# Mutating a nanobody at its interface with SPTBN5

The target was human spectrin beta chain, non-erythrocytic 5 (SPTBN5).

Target sequence: TPTMEGSLEFKQHLLPGGRQPSSSSWDSCRGNLQGSSLSLFLDERMAAEKVASIALLDLTGARCERLRGRHGRKHTFSLRLTSGAEILFAAPSEEQAESWWRALGSTAA

Starting nanobody, numbered sequentially along the chain: EVQVVESGGGLVQPGGSLRLSCAASGFTFSNYDYAMGWYRQAPGNQHERVAIITSGGSTNYPDSVKGRFTISRDNAKNTGYLQMNSLKSEDTAVYYCATRVDYTFTGIWDYWGQGTQVTVSS

Folding the sequences together gives this model.
């Protein structure tokens, strides 16, 4: 049973080491937070069957911050991993963004 | 040190086919099950995901290319491929390969190529 799951949009802003990607765009996923790990699935079928996530992110030592509507989306927050990678997320509502922020923040600490 | 290089782009007529390659090198002590994605950008448009293959082998395509494009990989050669069939003028774009060579925890993608041009024109 996940700590939290739901629909998100995501965009990788920085690669490991703080490097810039060649392409960066918002995409849709289903997020699944379990323990200290956040899994991202590209569609509902993959999430429901728990097959091959696009990413499995370790939240240990990560920083999660609320953003103020940057990068063309509302209800946003960022997740900075110890690798130096940074992923931006957008939730469907402000309430959901705050819920994700609280859940990720308590896990990352 | 890690390099990702696309190849196989070019000019092709509508209805034609191309196979893009994505070769990764400089990789040490990484396992064979890395993830790969293909993205594209036409001038004046946003970047678009066109294919992903996960470390477990699952694939995902947007509707715009589903049934026409097939992503695959050859782990022994550290090379991935995008087979593009039934090409249309709207497929004209620079195609970028993305890789994740560290199988867990570092992010979504680790390294990107510089892009290869595909032009579909009569």
């Amino acid at each position: 049973t996940p700590t939290m799951e739901g629909s998100l949009e995501f965009k990788q802003h920085l690669l490991p080491g703080g490097r810039q990607p060649s392409s960066s765009s918002w995409d849709s996923c289903r997020g699944n937070l379990q323990g200290s790990s956040l899994s991202l699935f590209l569609d509902e079928r993959m999430a429901a069957e728990k097959v091959a996530s696009i990413a499995l992110l370790d939240l240990t030592g990560a920083r999660c911050e609320r953003l103020r509507g940057r990068h063309g989306r509302k209800h946003t927050f960022s997740l900075r991993l110890t690798s130096g990678a940074e992923i931006l997320f957008a939730a469907p509502s402000e309430e959901q963004a705050e819920s994700w922020w609280r859940a990720l923040g308590s896990t990352a600490a | 040190e890690v390099q990702v290089v696309e190849s196989g782009g070019g000019l092709v007529q509508p209805g034609g086919s191309l196979r893009l390659s994505c070769a990764a090198s400089g990789f040490t002590f990484s396992n064979y099950d890395y993830a790969m994605g293909w993205y594209r950008q036409a001038p004046g448009n946003q970047h678009e995901r066109v294919a992903i293959i996960t470390s477990g082998g699952s694939t995902n395509y947007p509707d715009s290319v589903k049934g026409r494009f097939t992503i695959s990989r050859d782990n022994a050669k550290n090379t991935g491929y995008l087979q593009m069939n039934s090409l249309k003028s709207e497929d004209t774009a620079v195609y970028y390969c993305a890789t994740r060579v560290d199988y867990t925890f570092t992010g979504i993608w680790d390294y990107w190529g510089q892009g290869t041009q595909v032009t579909v024109s009569s």

All structures and binding effects here were computed rather than measured, and only experiments could confirm them.

## CDR2 and CDR3 positions around the interface

Step 1 combined p.Asn60Tyr in CDR2 with p.Thr106Ser in CDR3. Asn60 lay against target Leu42 and hydrogen-bonded to target Asp43, while the backbone of Thr106 bonded to target Ser83. With these mutations, affinity was predicted to fall below that of the starting design, which remained the template, the best design so far. Tyr60 met target Met46 instead of the old partners, and Ser106 only grazed the target. Either lost hydrogen bond could have contributed.

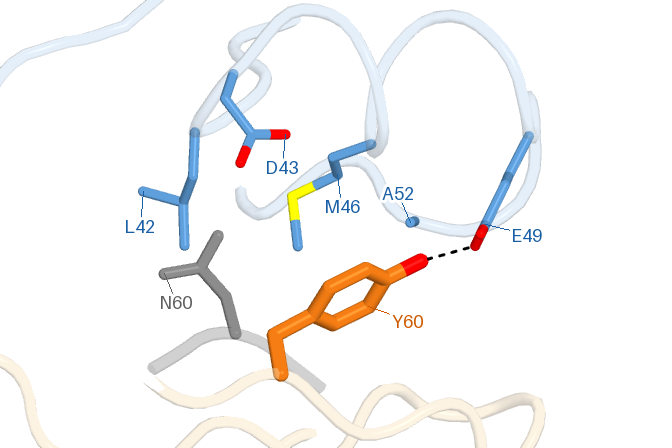
The p.Asn60Tyr site beside target Leu42, Asp43 and Met46, with the old side chain gray, the new one orange and target residues blue. The close-ups each come from a single predicted structure, whose polar contacts are dashed; the text goes by what most predictions agree on, which may be fewer bonds.

Step 2 paired p.Thr106Ser with p.Trp109Arg. The backbones of the old residues bonded to target Ser83 and Gln12, respectively. The pair was flagged as far looser than the template in predicted binding. The nanobody could not be placed reliably, so its contacts were unreadable. Exchanging a broad aromatic ring for a flexible, charged chain may have unsettled CDR3.

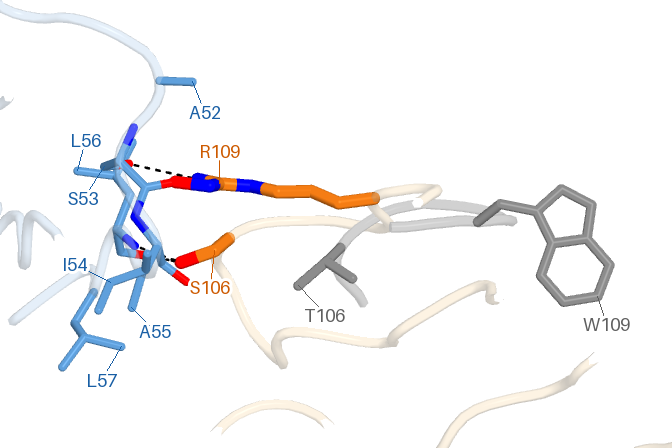
The p.Trp109Arg and p.Thr106Ser sites, with the old binder overlaid on the new pose, near target Ala52 through Leu57.

Step 3 introduced p.Thr54Ser, p.Ser58Glu and p.Thr106Ser. In CDR2, Thr54 rested on target Ala52 and Ser58 brushed target Met46 and Ala52; Thr106 held its bond to target Ser83. Following these mutations, the target was expected to be bound far more weakly than by the template. No dependable arrangement emerged, leaving the lost methyl groups and the added negative charge all as possible causes.

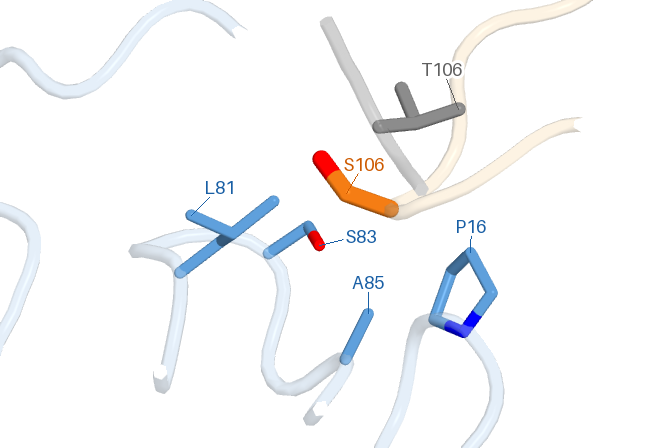
The p.Thr106Ser site with target Pro16, Leu81, Ser83 and Ala85.

Step 4 made p.Tyr103Phe, at a residue without lasting target contact, and p.Thr106Ser, at the partner of target Ser83. In this binder, the pair probably reduced predicted binding. Phe103 also found no stable partner, and Ser106 lost the backbone bond. This suggested that the side chain at 106 helped position the loop's backbone, although serine was never tested alone.

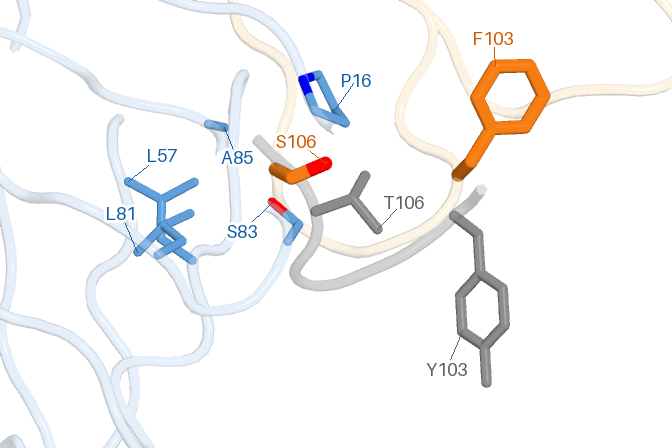
The p.Thr106Ser and p.Tyr103Phe sites with target Pro16, Leu57, Leu81, Ser83 and Ala85.

Step 5 brought together p.Ser58Tyr, p.Asp102Ser, p.Phe105Tyr and p.Thr106Arg. Ser58 had only skimmed the target, Asp102 had no regular partner, Phe105 lay on target Leu56 and Asp58, and Thr106 bonded to target Ser83. The modeled complex suggested tighter binding, and this variant became the template.

Tyr58 reached target Val51 and Ala52. Arg106 kept the backbone bond and also lay against target Pro16 and Ser83. Tyr105 retained target Leu56, while Ser102 stayed unengaged. The longer side chains at 58 and 106 plausibly covered more surface, but no single mutation could be credited.

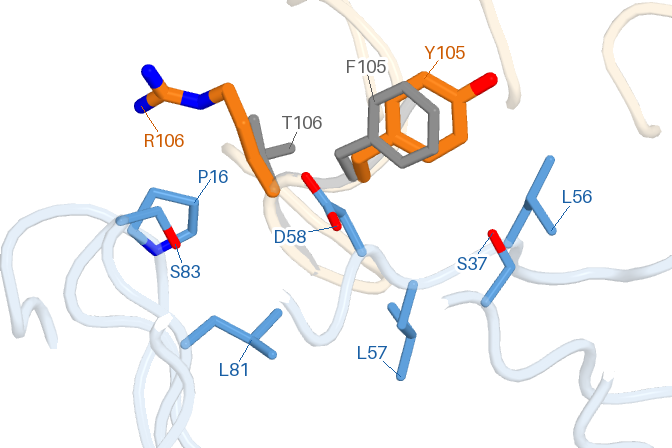
The p.Phe105Tyr and p.Thr106Arg sites with target Pro16, Leu56, Asp58 and Ser83.

## CDR3 near target Gln12, and residues off the contact surface

Step 6 tested p.Trp109Phe alone. Trp109 leaned on target Ile54 and bonded through its backbone to target Gln12. With this mutation, predicted affinity dropped far below the template's. Phe109 kept both interactions, so its own contacts did not explain the drop. Neighboring Ile108 lost its backbone bond to target Gln12 and framework contacts shifted, hinting that the larger indole ring helped seat the loop.

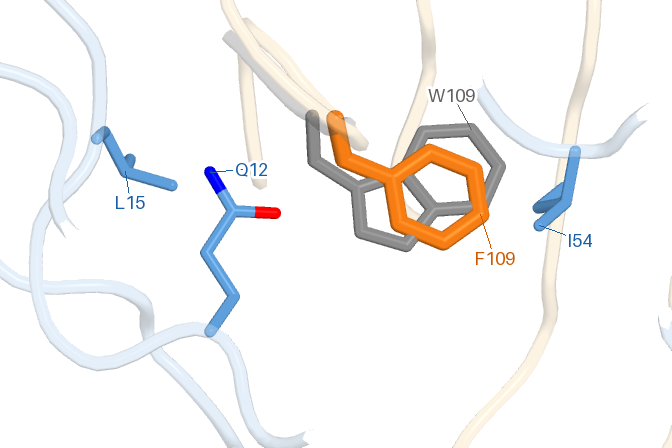
The p.Trp109Phe site with target Gln12, Leu15 and Ile54.

Step 7 made p.Tyr32Ser in CDR1 and p.Val101Gly in CDR3, where neither old residue consistently touched the target. The pair was flagged as about level with the template in predicted binding and was not kept. The new residues were equally unengaged, which probably explained the tolerance despite some shifted contacts elsewhere.

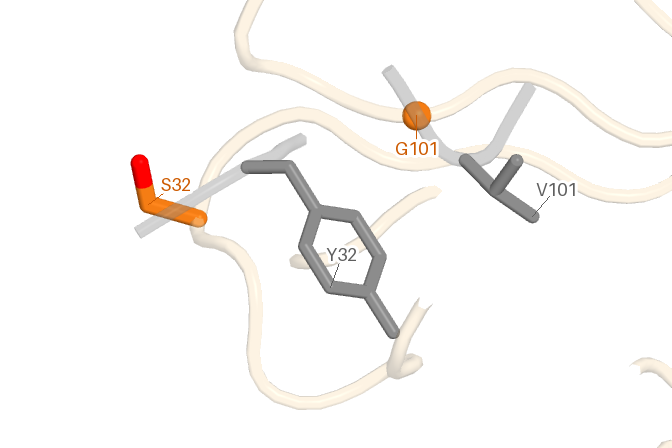
The p.Tyr32Ser and p.Val101Gly sites, with the old binder overlaid on the new pose and no target residue close enough to draw.

Step 8 added a methyl group through p.Gly107Ala. Gly107 had made only glancing contact with target Gln12, Leu57, Leu81 and Ala85. Following the mutation, the target was expected to be bound about as well as before, so the template stood. Ala107 met target Pro16, but Tyr58 left target Val51 and Ile108 stopped packing against target Gln12. Gains and losses may have canceled.

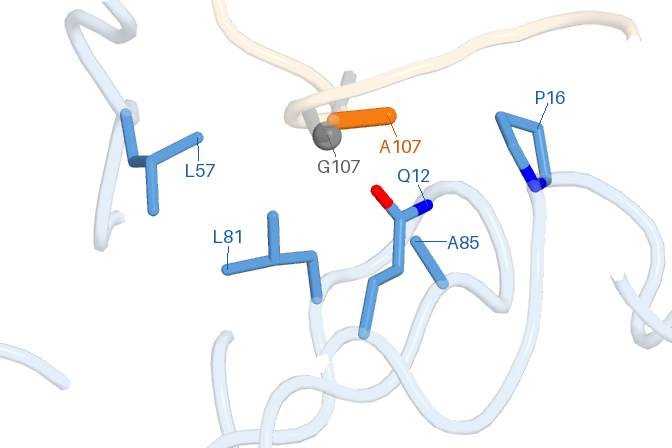
The p.Gly107Ala site with target Gln12, Pro16, Leu57, Leu81 and Ala85.

## Along target Ala52 to Asp58

Step 9 combined p.Met36Val with p.Thr54Tyr. Met36 had no persistent target contact, and Thr54 touched target Ala52. In this binder, the pair slightly boosted predicted binding and entered the template. Tyr54 spread across target Ala52, Ser53 and Ile54, and binder Arg100 gained a bond to the backbone of target Ser53. Ile108 lost its bond to target Gln12, perhaps limiting the benefit. Val36 stayed off the interface, though an indirect effect remained possible.

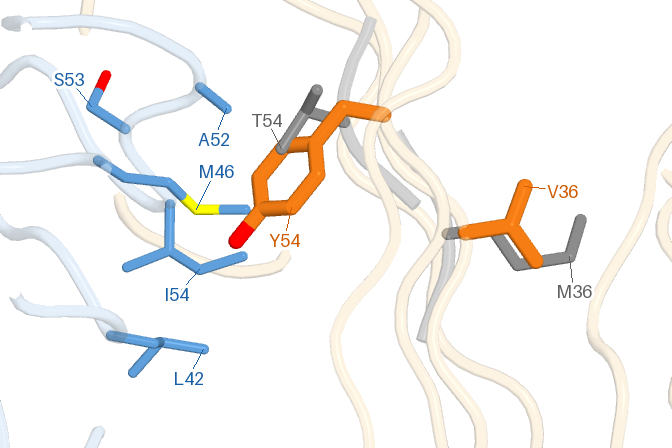
The p.Thr54Tyr and p.Met36Val sites with target Ala52, Ser53 and Ile54.

Step 10 removed a hydroxyl through p.Tyr105Phe. Tyr105 had lain along target Leu56, Leu57 and Asp58. The modeled complex suggested essentially unchanged binding, and the template kept tyrosine. Phe105 touched target Ala55 and Leu56, implying that the ring against Leu56 mattered more than its hydroxyl.

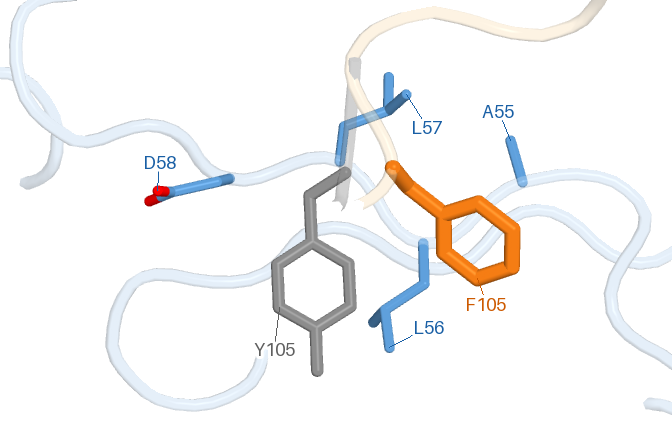
The p.Tyr105Phe site with target Ala55 through Asp58.

Step 11 introduced p.Tyr54Thr, p.Ile108Leu and p.Asp110Trp. Tyr54 covered target Ala52 to Ile54, Ile108 nestled among target Phe10, Gln12, Ala55 and Ile87, and the Asp110 backbone bonded to target Arg19. With these mutations, affinity was predicted to fall far below the template's, and the model gave no trustworthy placement. Earlier templates had accommodated Thr54, so suspicion fell more on leucine's different branching in a largely hydrophobic site, or on the added bulk and lost charge at 110.

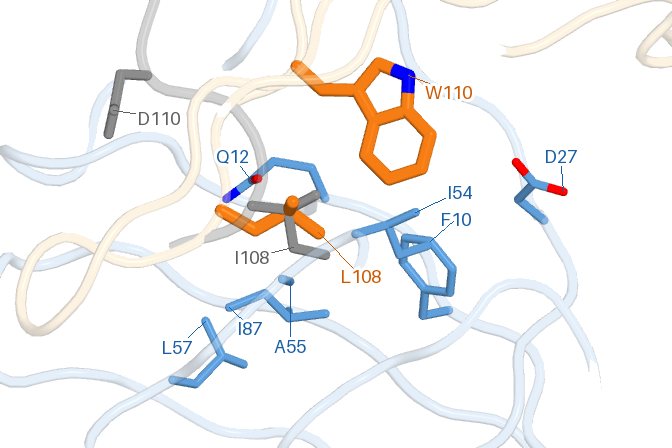
The p.Ile108Leu and p.Asp110Trp sites with target Phe10, Gln12, Ala55 and Ile87.

Step 12 made p.Ser55Arg and p.Ser102Asp, at serines lacking stable target contacts. The pair was flagged as indistinguishable from the template in predicted binding and was left behind. Neither new charge found a target partner, which probably explained the small effect.

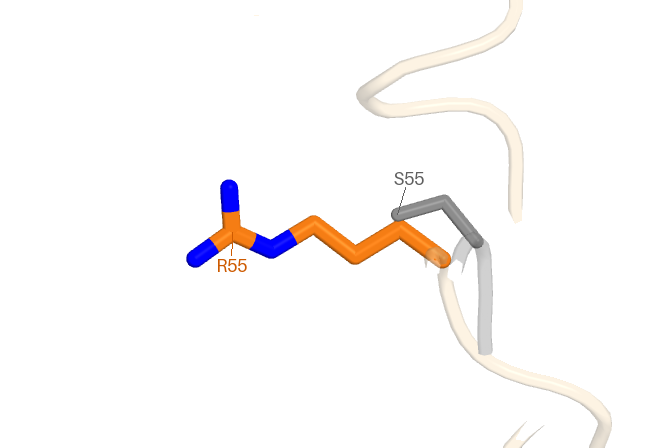
The p.Ser55Arg site, with no target residue near enough to draw.

Step 13 combined p.Ile52Val, p.Tyr54Val and p.Gly107Ala. Binder Ile52 touched target Ile54, Tyr54 spanned target Ala52 to Ile54, and Gly107 merely skimmed the surface. Following these mutations, the target was expected to be bound better, and the variant became the template.

Val52 still met target Ile54, Val54 kept only target Ala52, and Ala107 reached target Pro16. Ile108 regained its backbone bond to target Gln12. Since Ala107 alone had been neutral in an earlier template, the compact valines may have improved the fit, either themselves or together with it.

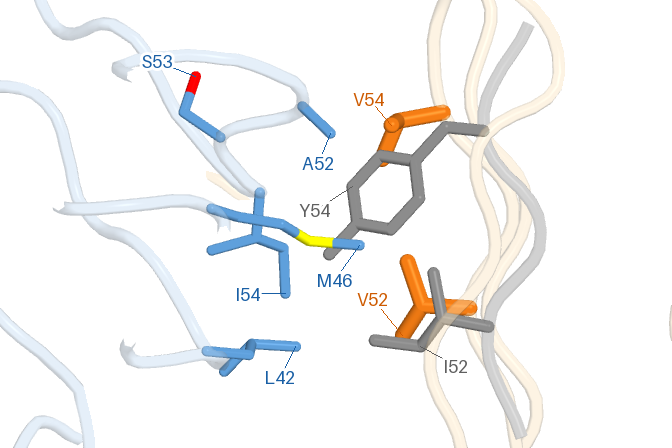
The p.Tyr54Val and p.Ile52Val sites with target Leu42, Ala52, Ser53 and Ile54.

## CDR2 beside target Leu42

Step 14 tested p.Asn60Met. In this template, Asn60 touched target Leu42 without bonding to target Asp43. In this binder, the mutation did not appreciably alter predicted binding and was not kept. Met60 reached both Leu42 and Met46 of the target, but packing was lost between Val52 and target Ile54 and between Arg106 and target Ser83, possibly offsetting the gain.

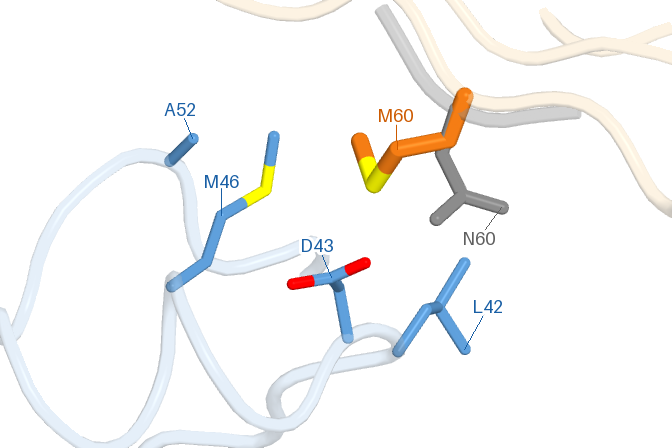
The p.Asn60Met site with target Leu42, Asp43, Met46 and Ala52.

## The whole interface

The best design came from step 13 and was predicted to bind far better than the start, with a confidently modeled interface. It carried p.Met36Val, p.Ile52Val, p.Thr54Val, p.Ser58Tyr, p.Asp102Ser, p.Phe105Tyr, p.Thr106Arg and p.Gly107Ala.

Final sequence: EVQVVESGGGLVQPGGSLRLSCAASGFTFSNYDYAVGWYRQAPGNQHERVAVIVSGGYTNYPDSVKGRFTISRDNAKNTGYLQMNSLKSEDTAVYYCATRVSYTYRAIWDYWGQGTQVTVSS

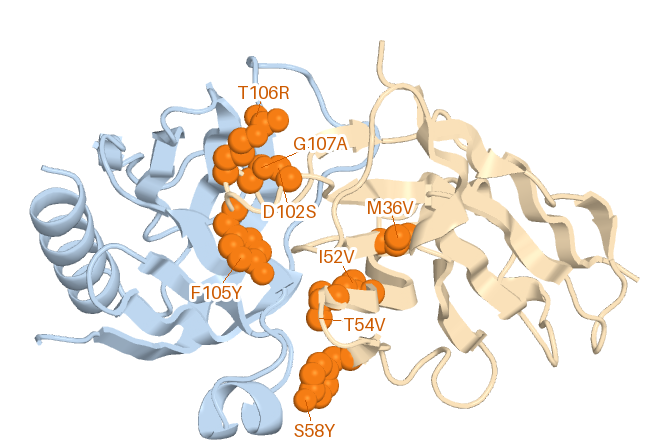
The whole final complex, with the target pale blue, the binder pale orange and side chains differing from the start as orange spheres.

The predictions favored a preserved CDR3 core: Ile108 against the hydrophobic strand residues around target Phe10 and Ile87, Trp109 on target Ile54, and backbone bonds to target Gln12, Arg19 and Ser83. Around it, they favored an aromatic ring at 105 and, within combined mutations, arginine at 106, tyrosine at 58, alanine at 107 and valines at 52 and 54. Framework residues that were never varied also carried the interface, with Arg49 forming a salt bridge to target Asp27, and His47, Tyr96 and Trp112 meeting the target loop around Ser23.

The predictions argued against replacing Trp109, even with phenylalanine, and against combinations containing Ser106 or pairing Leu108 with Trp110. They showed little to gain from mutating only residues that did not touch the target.